# Editing a minibinder against an allene oxide cyclase barrel-like protein

The target is an allene oxide cyclase barrel-like domain-containing protein from Actinomycetes.

Target sequence, possibly a single domain: MPSLRPPQGLRLPSAGRLPAALAPVRAAVTSGVLATLAVPPLAPPRGTTIADPKNALLLFDLVEKVLAYDSNNEDPSGQNPTLDDVAEVAYEFVGADGRTIGTTKGYGRMLYQRPDGGFVAYFSEEIKLQDGNVIRTGGLIDDTRLTAGEQATINAVGVAGPFRGAVGFRQFRPVVPHKEYQSNIVLYRR

Starting binder sequence: MIKVYFYLIKEVNGEEQIKYKPDLVFPKEDLKKMLPLVIKALKEIAKQRKIYGVKIKYKVEEI

Here is the predicted structure of the unmutated complex.
């Protein structure tokens, strides 16, 4: 059974493996060593839920992990997109205890390339939350900016459960490209 | 439509550090309803991340 905790020798010791580097850490403040140490440790961002069915559902700072990614573009780096690219994806939203609080199944296709060379895709999803909410999303994604680490935002609408008929947005940003995203889901009633 | 930039801020050694900055887009008429809900969510994020002594600022842009 794989351990979610690193072995004793691997448990930050990556950060704790540099105790002697603590003094050079100040000297390396301007170096990638501090940037590496300042980057989140192995733990992903945690989710926060505020649910008031008469007003809003706010799911902020969720960890979103890839369950499946199936694309006709076999380049795992994401650095060689084409206008023929299509993908089916499945993701899970993970709560603080490491358990799934929901899943999404999505579909994406490249639509066009901007004059500056950037690619724009259409992406749509069905999100199923364990509280019974079902949310559909859809919209354009600047795939080039997303791959570079920028946040994408697409529309969302509740189609079943306590927030049926609420509208809002679904946002996501890569933390580990093609493997893990930080995401937000916002639905509200007008 | 408006775009609202939120900033979760902690002061460290006299300097403000931005710890989280989501941006949301929604109709202008919904700002009054959404603002307290988003601020509450950001305070919960700060608590969950054990970031104490935070302040929250926001900026509104019409689009």
């Amino acid at each position: 059974m794989p351990s979610l905790r690193p072995p004793q020798g691997l448990r930050l010791p990556s950060a704790g493996r540099l105790p002697a580097a603590l003094a050079p850490v100040r000297a390396a403040v301007t170096s990638g060593v501090l940037a590496t140490l300042a980057v989140p440790p192995l733990a992903p961002p945690r989710g926060t839920t505020i649910a008031d069915p008469k007003n809003a559902l706010l799911l902020f700072d969720l960890v979103e992990k890839v369950l499946a990614y199936d694309s006709n573009n076999e380049d795992p780096s994401g650095q060689n997109p084409t206008l023929d690219d299509v993908a089916e994806v499945a993701y899970e939203f993970v709560g603080a205890d490491g358990r799934t609080i929901g899943t999404t199944k999505g579909y994406g296709r490249m639509l066009y390339q901007r004059p500056d060379g950037g690619f724009v895709a259409y992406f749509s999803e069905e999100i199923k939350l364990q509280d019974g909410n079902v949310i559909r999303t859809g919209g354009l994604i600047d795939d080039t900016r997303l791959t570079a680490g920028e946040q994408a935002t697409i529309n969302a609408v509740g189609v079943a459960g306590p927030f049926r008929g609420a509208v809002g947005f679904r946002q996501f940003r890569p933390v580990v490209p093609h493997k893990e995203y930080q995401s937000n889901i916002v639905l509200y009633r007008r | 439509m408006i775009k609202v930039y939120f900033y979760l801020i902690k002061e460290v050694n006299g300097e403000e550090q931005i710890k989280y900055k989501p941006d949301l887009v929604f109709p202008k008429e919904d700002l009054k309803k959404m603002l307290p809900l988003v601020i509450k969510a950001l305070k919960e994020i700060a608590k969950q991340r054990k970031i104490y002594g935070v302040k929250i600022k926001y900026k509104v842009e019409e689009i």

All structures and binding effects described here come from computation, and none has been measured.

## Step 1: Tyrosine in place of Phe26, lysine in place of Pro27, alanine in place of Leu37

These edits are predicted to weaken binding. In the starting binder, Phe26 rests on target Phe169, Pro27 has no lasting partner, and Leu37 grazes target Ile50, Asn55, Ala56 and Leu58. Alanine may cover that largely nonpolar patch poorly, but the variant cannot be placed reliably, so the cause remains unknown.

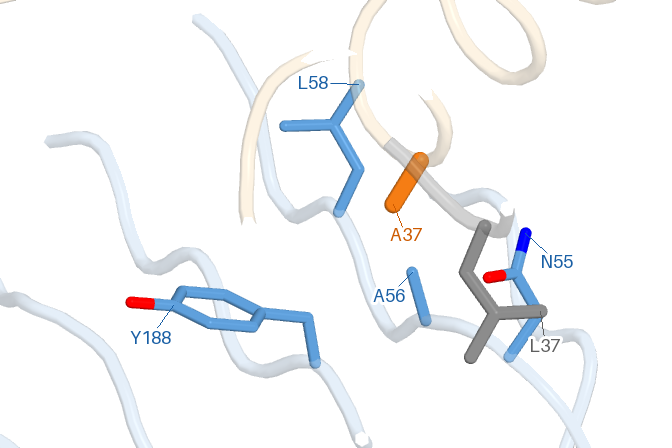
Alanine in place of Leu37, with the old side chain gray, the new one orange, and target Asn55, Ala56, Leu58 and Tyr188 blue. Each close-up shows one of several predicted models, with close polar atoms joined by dashes; the description keeps to bonds found in a majority of the models.

## Step 2: Tryptophan in place of Phe26

Predicted affinity is essentially unchanged, and the starting design stays. The larger ring on the binder's second strand only brushes target Phe169, while binder Pro27 settles against target Tyr188. The loss and gain may cancel.

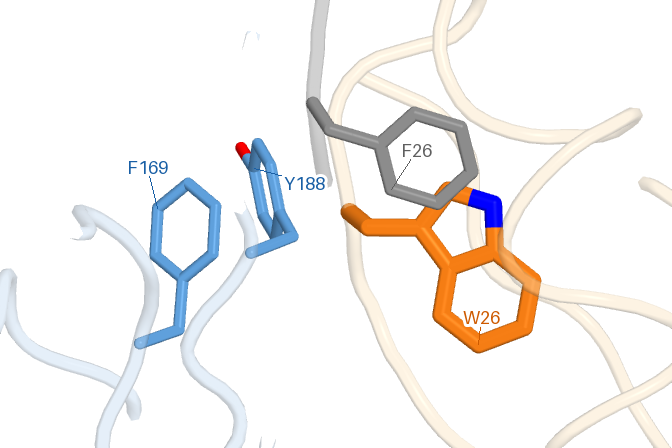
Tryptophan in place of Phe26, beside target Phe169 and Tyr188.

## Step 3: Isoleucine in place of Pro22

The modelled interface improves, and the edit is kept. Proline makes no stable contact from the second strand, whereas isoleucine lies against target Phe60. Binder Tyr20 also gains a hydrogen bond to target Asp61. Isoleucine probably helps by covering an aromatic surface while favoring an extended backbone.

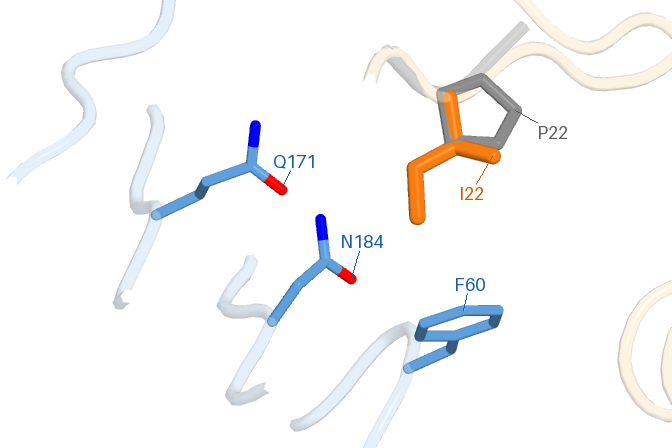
Isoleucine in place of Pro22, near target Phe60, Gln171 and Asn184.

## Step 4: Glutamate in place of Val25, arginine in place of Lys43, valine in place of Glu61

Predicted affinity rises sharply, and all three edits carry forward. On the second strand, Val25 only skims target Phe169, but Glu25 sits against target Thr153. Binder positions 43, in the helix, and 61, in the third strand, have no steady partner before or after.

The binder shifts: its Asp23 gains a backbone hydrogen bond to target Gln151 and a salt bridge to target Arg173, and its Met34 reaches target Phe169. These gains plausibly outweigh the lost hydrogen bond from binder Gln48 to target Thr48, though no single edit can take the credit.

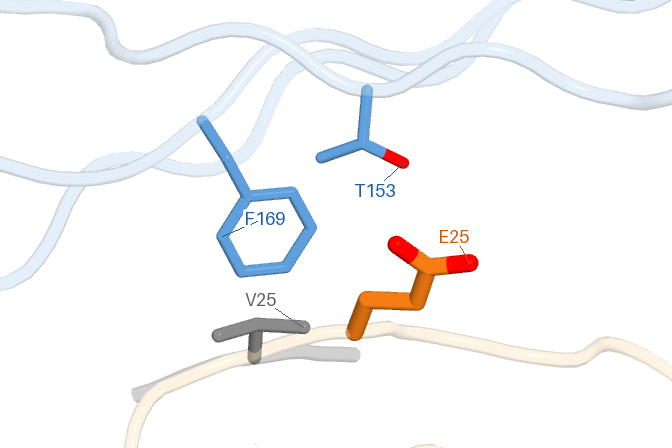
Glutamate in place of Val25, with target Thr153 and Phe169.

## Step 5: Phenylalanine in place of Tyr20, arginine in place of Lys33

This pair is predicted to diminish binding greatly and is dropped. Lacking a hydroxyl, Phe20 on the second strand touches target Asp61 but cannot hydrogen-bond to it. In the helix, Arg33 keeps lysine's bond to the backbone of target Arg189 but leaves target Tyr188. As the binder moves, its Met34 and Leu37 lose their respective contacts with target Phe169 and Ala56, and its Arg49 nears the similarly charged target Arg46.

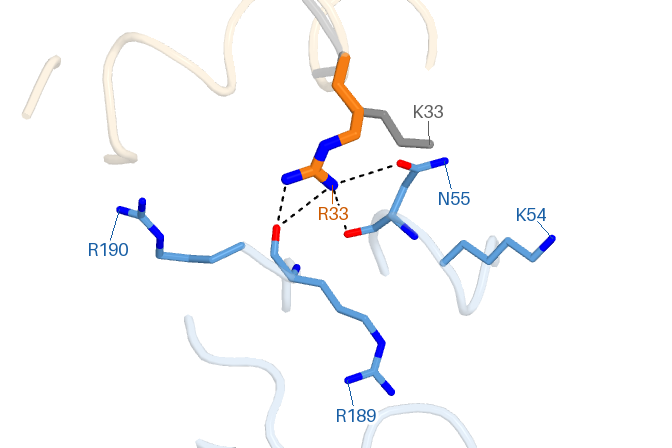
Arginine in place of Lys33, near target Lys54, Asn55, Arg189 and Arg190.

## Step 6: Arginine in place of Lys33, valine in place of Lys59

Against the best design so far, predicted affinity falls. This time Arg33 retains the contact with target Tyr188 and loses the bond to target Arg189. Val59, on the third strand, grazes target Ala21, where lysine had no regular partner. The binder shifts, and its Asp23 loses a hydrogen bond to target Gln151. Either edit could be responsible.

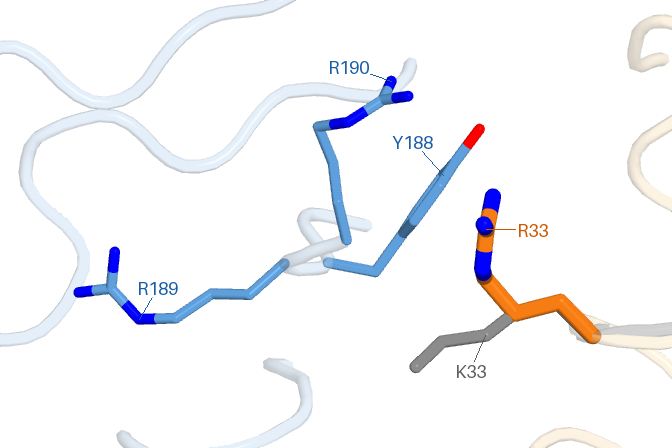
Arginine in place of Lys33, with target Tyr188, Arg189 and Arg190.

## Step 7: Phenylalanine in place of Tyr20, alanine in place of Pro27, aspartate in place of Glu44

The modelled interface deteriorates severely. The hydrogen bond to target Asp61 disappears again. Binder loop position 27 loses a faint contact with target Tyr188, and helix position 44 trades a light touch on target Thr49 for one on target Ile50. Removing proline may also loosen the loop.

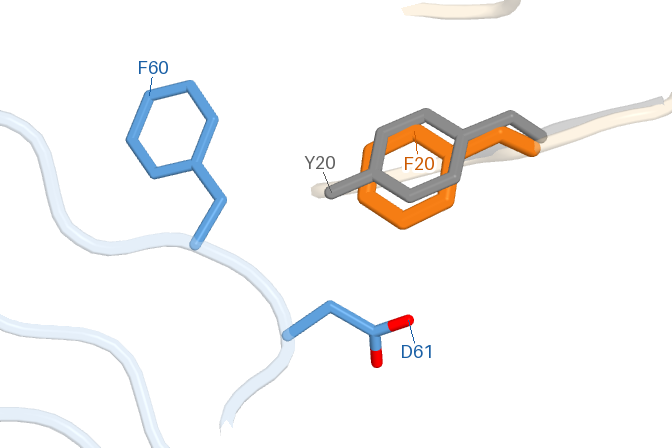
Phenylalanine in place of Tyr20, beside target Phe60 and Asp61.

## Step 8: Phenylalanine in place of Tyr20, asparagine in place of Gln48, threonine in place of Lys55

The combination is predicted to be very harmful. Binder Gln48 only brushes target Gly47 and Thr48, whereas Asn48 meets target Pro45 and bonds to the Gly47 backbone. Binder position 55 stays out of contact. However, Phe20 lacks the bond to target Asp61, and the binder shifts. Its Asp23 loses the backbone bond to target Gln151 and the bridge to target Arg173, and its Leu24 leaves target Phe60. Losses along the strand apparently outweigh gains at the helix.

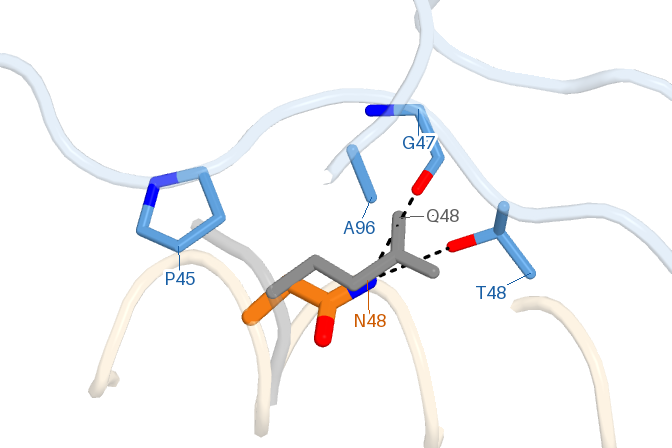
Asparagine in place of Gln48, near target Pro45, Gly47, Thr48 and Ala96.

## Step 9: Isoleucine in place of Val38

The edit is predicted to weaken binding. Valine in the helix presses on target Phe60, but isoleucine merely skims target Leu58. Binder Met34 also leaves target Phe169, and binder Asp23 loses a bond to target Gln151. With these neighbors, the extra carbon seems hard to accommodate.

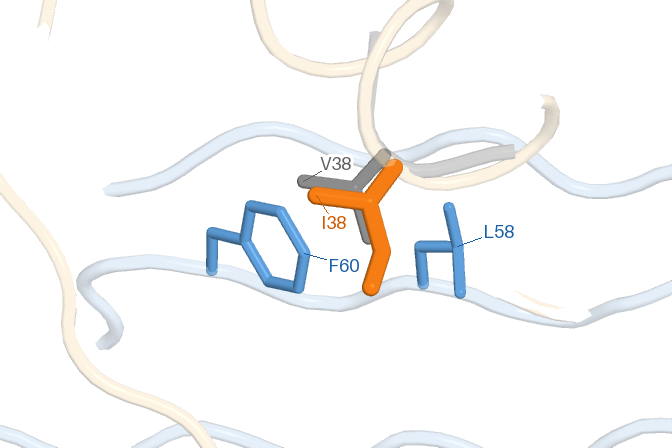
Isoleucine in place of Val38, with target Leu58 and Phe60.

## Step 10: Threonine in place of Lys55

Predicted affinity falls, so lysine stays. Neither residue engages the target from this third-strand position. The binder shifts, but the contacts do not explain the result.

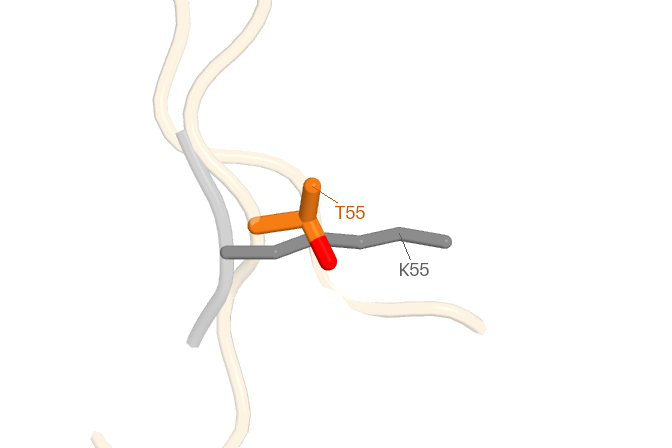
Threonine in place of Lys55, with no target residue near enough to draw.

## Step 11: Valine in place of Glu25, serine in place of Lys33, aspartate in place of Glu44

These edits are predicted to weaken binding substantially. Val25 exchanges firm contact with target Thr153 for glancing ones with target Thr153, Phe169 and Gln171. Ser33, probably too short, loses both target Tyr188 and Arg189, and binder Met34 leaves target Phe169. Asp44 settles on target Ile50, evidently without compensating.

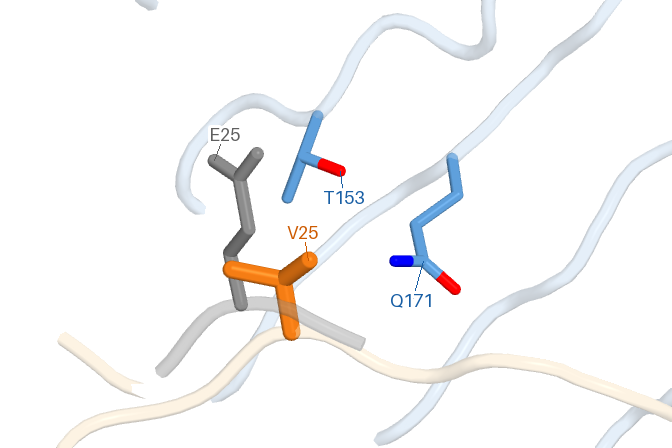
Valine in place of Glu25, near target Thr153 and Gln171.

## Step 12: Phenylalanine in place of Tyr20

On its own, this edit is predicted to be harmful. The ring still meets target Asp61, but the hydrogen bond is gone, and a new contact between binder Ile22 and target Asn184 does not make up for it. This isolates the value of the hydroxyl. The larger losses in steps 5, 7 and 8 suggest that the accompanying edits add costs of their own.

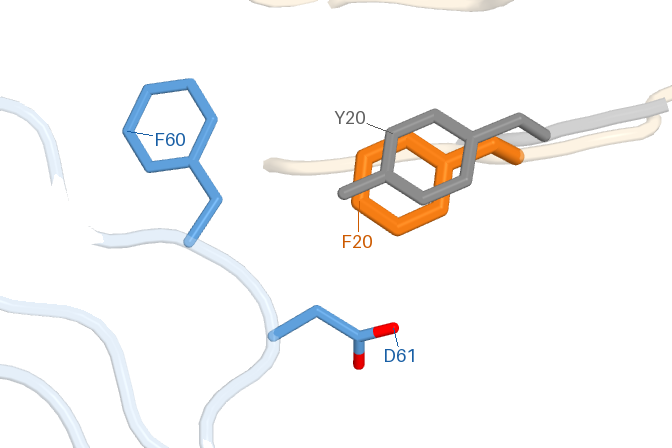
Phenylalanine in place of Tyr20, with target Phe60 and Asp61.

## Step 13: Serine in place of Asp23, glycine in place of Asp30, methionine in place of Lys40

Predicted affinity falls steeply, leaving step 4's binder as the best design so far. There, Asp23 bonds to target Gln151, Gln171 and Arg173, Asp30 bonds to target Tyr188 and Arg190, and Lys40 lies on target Ile50. The variant has no trustworthy placement. Removing two salt-bridging carboxylates is a plausible cause, and glycine may also destabilize the helix.

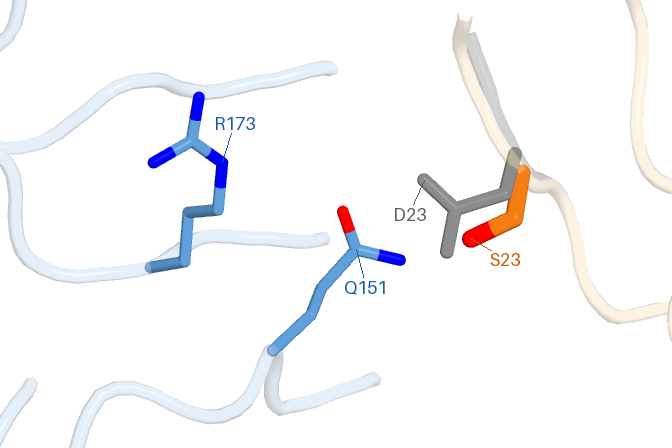
Serine in place of Asp23, beside target Gln151 and Arg173.

## Step 14: Arginine in place of Lys33, leucine in place of Met34, isoleucine in place of Val38

Together these helix edits are predicted to strengthen binding, and all are kept. Arg33 preserves both of lysine's contacts and adds a hydrogen bond to target Asn55. Leu34 holds target Tyr188 but gives up methionine's contact with target Phe169, while Ile38 rests on target Phe60 as valine did.

Arg33 and Ile38 both appear in earlier losing variants, all containing Met34. Leucine may let them fit differently, but it is not tested alone, so the gain belongs to the combination.

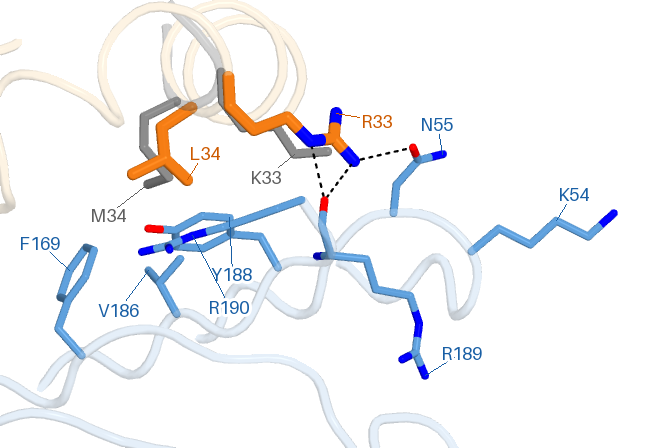
Arginine in place of Lys33 and leucine in place of Met34, near target Asn55, Phe169, Tyr188 and Arg189.

## Step 15: Proline in place of Glu25

The modelled interface deteriorates, and the edit is discarded. In the best design so far, Glu25 touches and hydrogen-bonds to target Thr153. Proline lies on target Phe169 instead, and binder Phe26 moves from that ring to target Tyr188. Binder Tyr20 loses its bond to target Asp61, and binder Asp23 its backbone bond to target Gln151. Proline's constrained backbone probably distorts the strand.

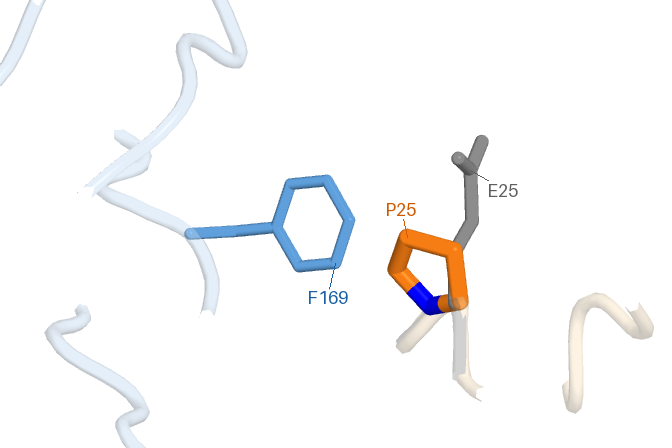
Proline in place of Glu25, beside target Phe169.

## Step 16: Serine in place of Glu25, valine in place of Ile45

The pair is predicted to boost binding and is retained. Ser25 replaces the contacts to target Thr153 with a backbone hydrogen bond to target Gln171. In the helix, position 45 moves from target Phe60 to target Thr48. Binder Ala41, Leu42 and Glu44 gain contacts with target Leu58, Phe60 and Thr48, respectively. Smaller side chains may allow a closer fit, though their contributions cannot be separated.

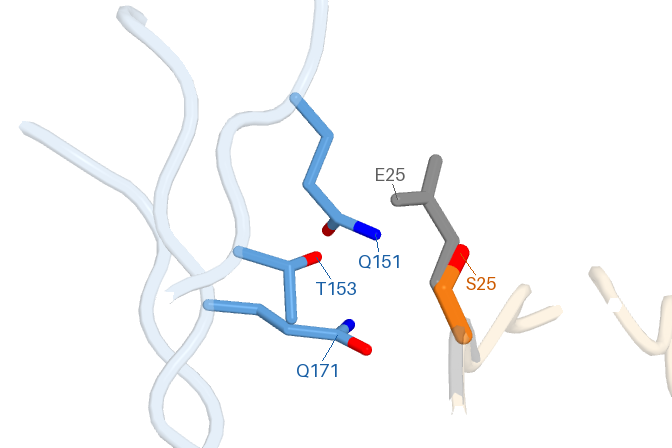
Serine in place of Glu25, with target Gln151, Thr153 and Gln171.

## What this target wants from a binder

Step 16 gives the best design overall, with predicted binding far stronger than at the start. It carries the new residues Ile22, Ser25, Arg33, Leu34, Ile38, Arg43, Val45 and Val61.

Final binder sequence: MIKVYFYLIKEVNGEEQIKYKIDLSFPKEDLKRLLPLIIKALREVAKQRKIYGVKIKYKVVEI

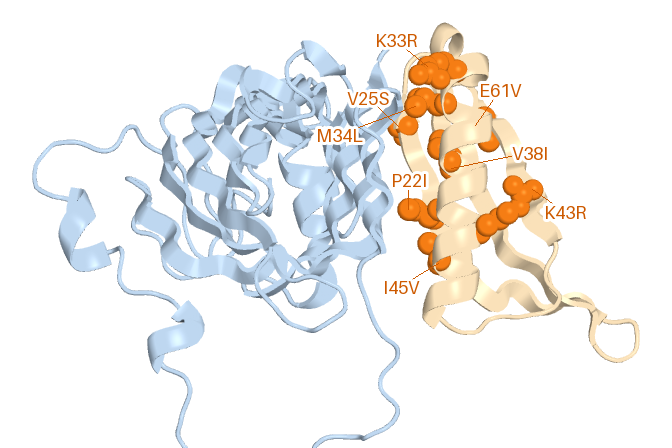
The final complex, with the target pale blue, the binder pale orange, and side chains that differ from the start as orange spheres.

The predictions favor a nonpolar face built from the binder's second strand and helix. Its Ile22, Leu24, Ile38, Ala41 and Leu42 surround target Phe60, while its Leu24 and Phe26 cover target Phe169. Binder Leu34 meets target Tyr188, and binder Leu37 meets target Ala56.

Around this face, they favor specific polar partners: tyrosine at 20 for target Asp61, aspartate at 23 for target Gln151 and Arg173, and aspartate at 30 for target Tyr188 and Arg190. A long basic side chain at 33 reaches the backbone of target Arg189, and binder Arg49 pairs with target Asp61. Position 25 is polar in the better designs, and the final strand makes backbone hydrogen bonds to target Gln151 and Gln171.

The predictions disfavor proline at binder positions 22 and 25 and loss of the Tyr20 hydroxyl. With less certainty, because the edits come in groups, they also disfavor removing both aspartates or shortening residue 33. Positions 33, 34 and 38 are best judged together, since an edit predicted to be harmful alone can belong to a helpful combination.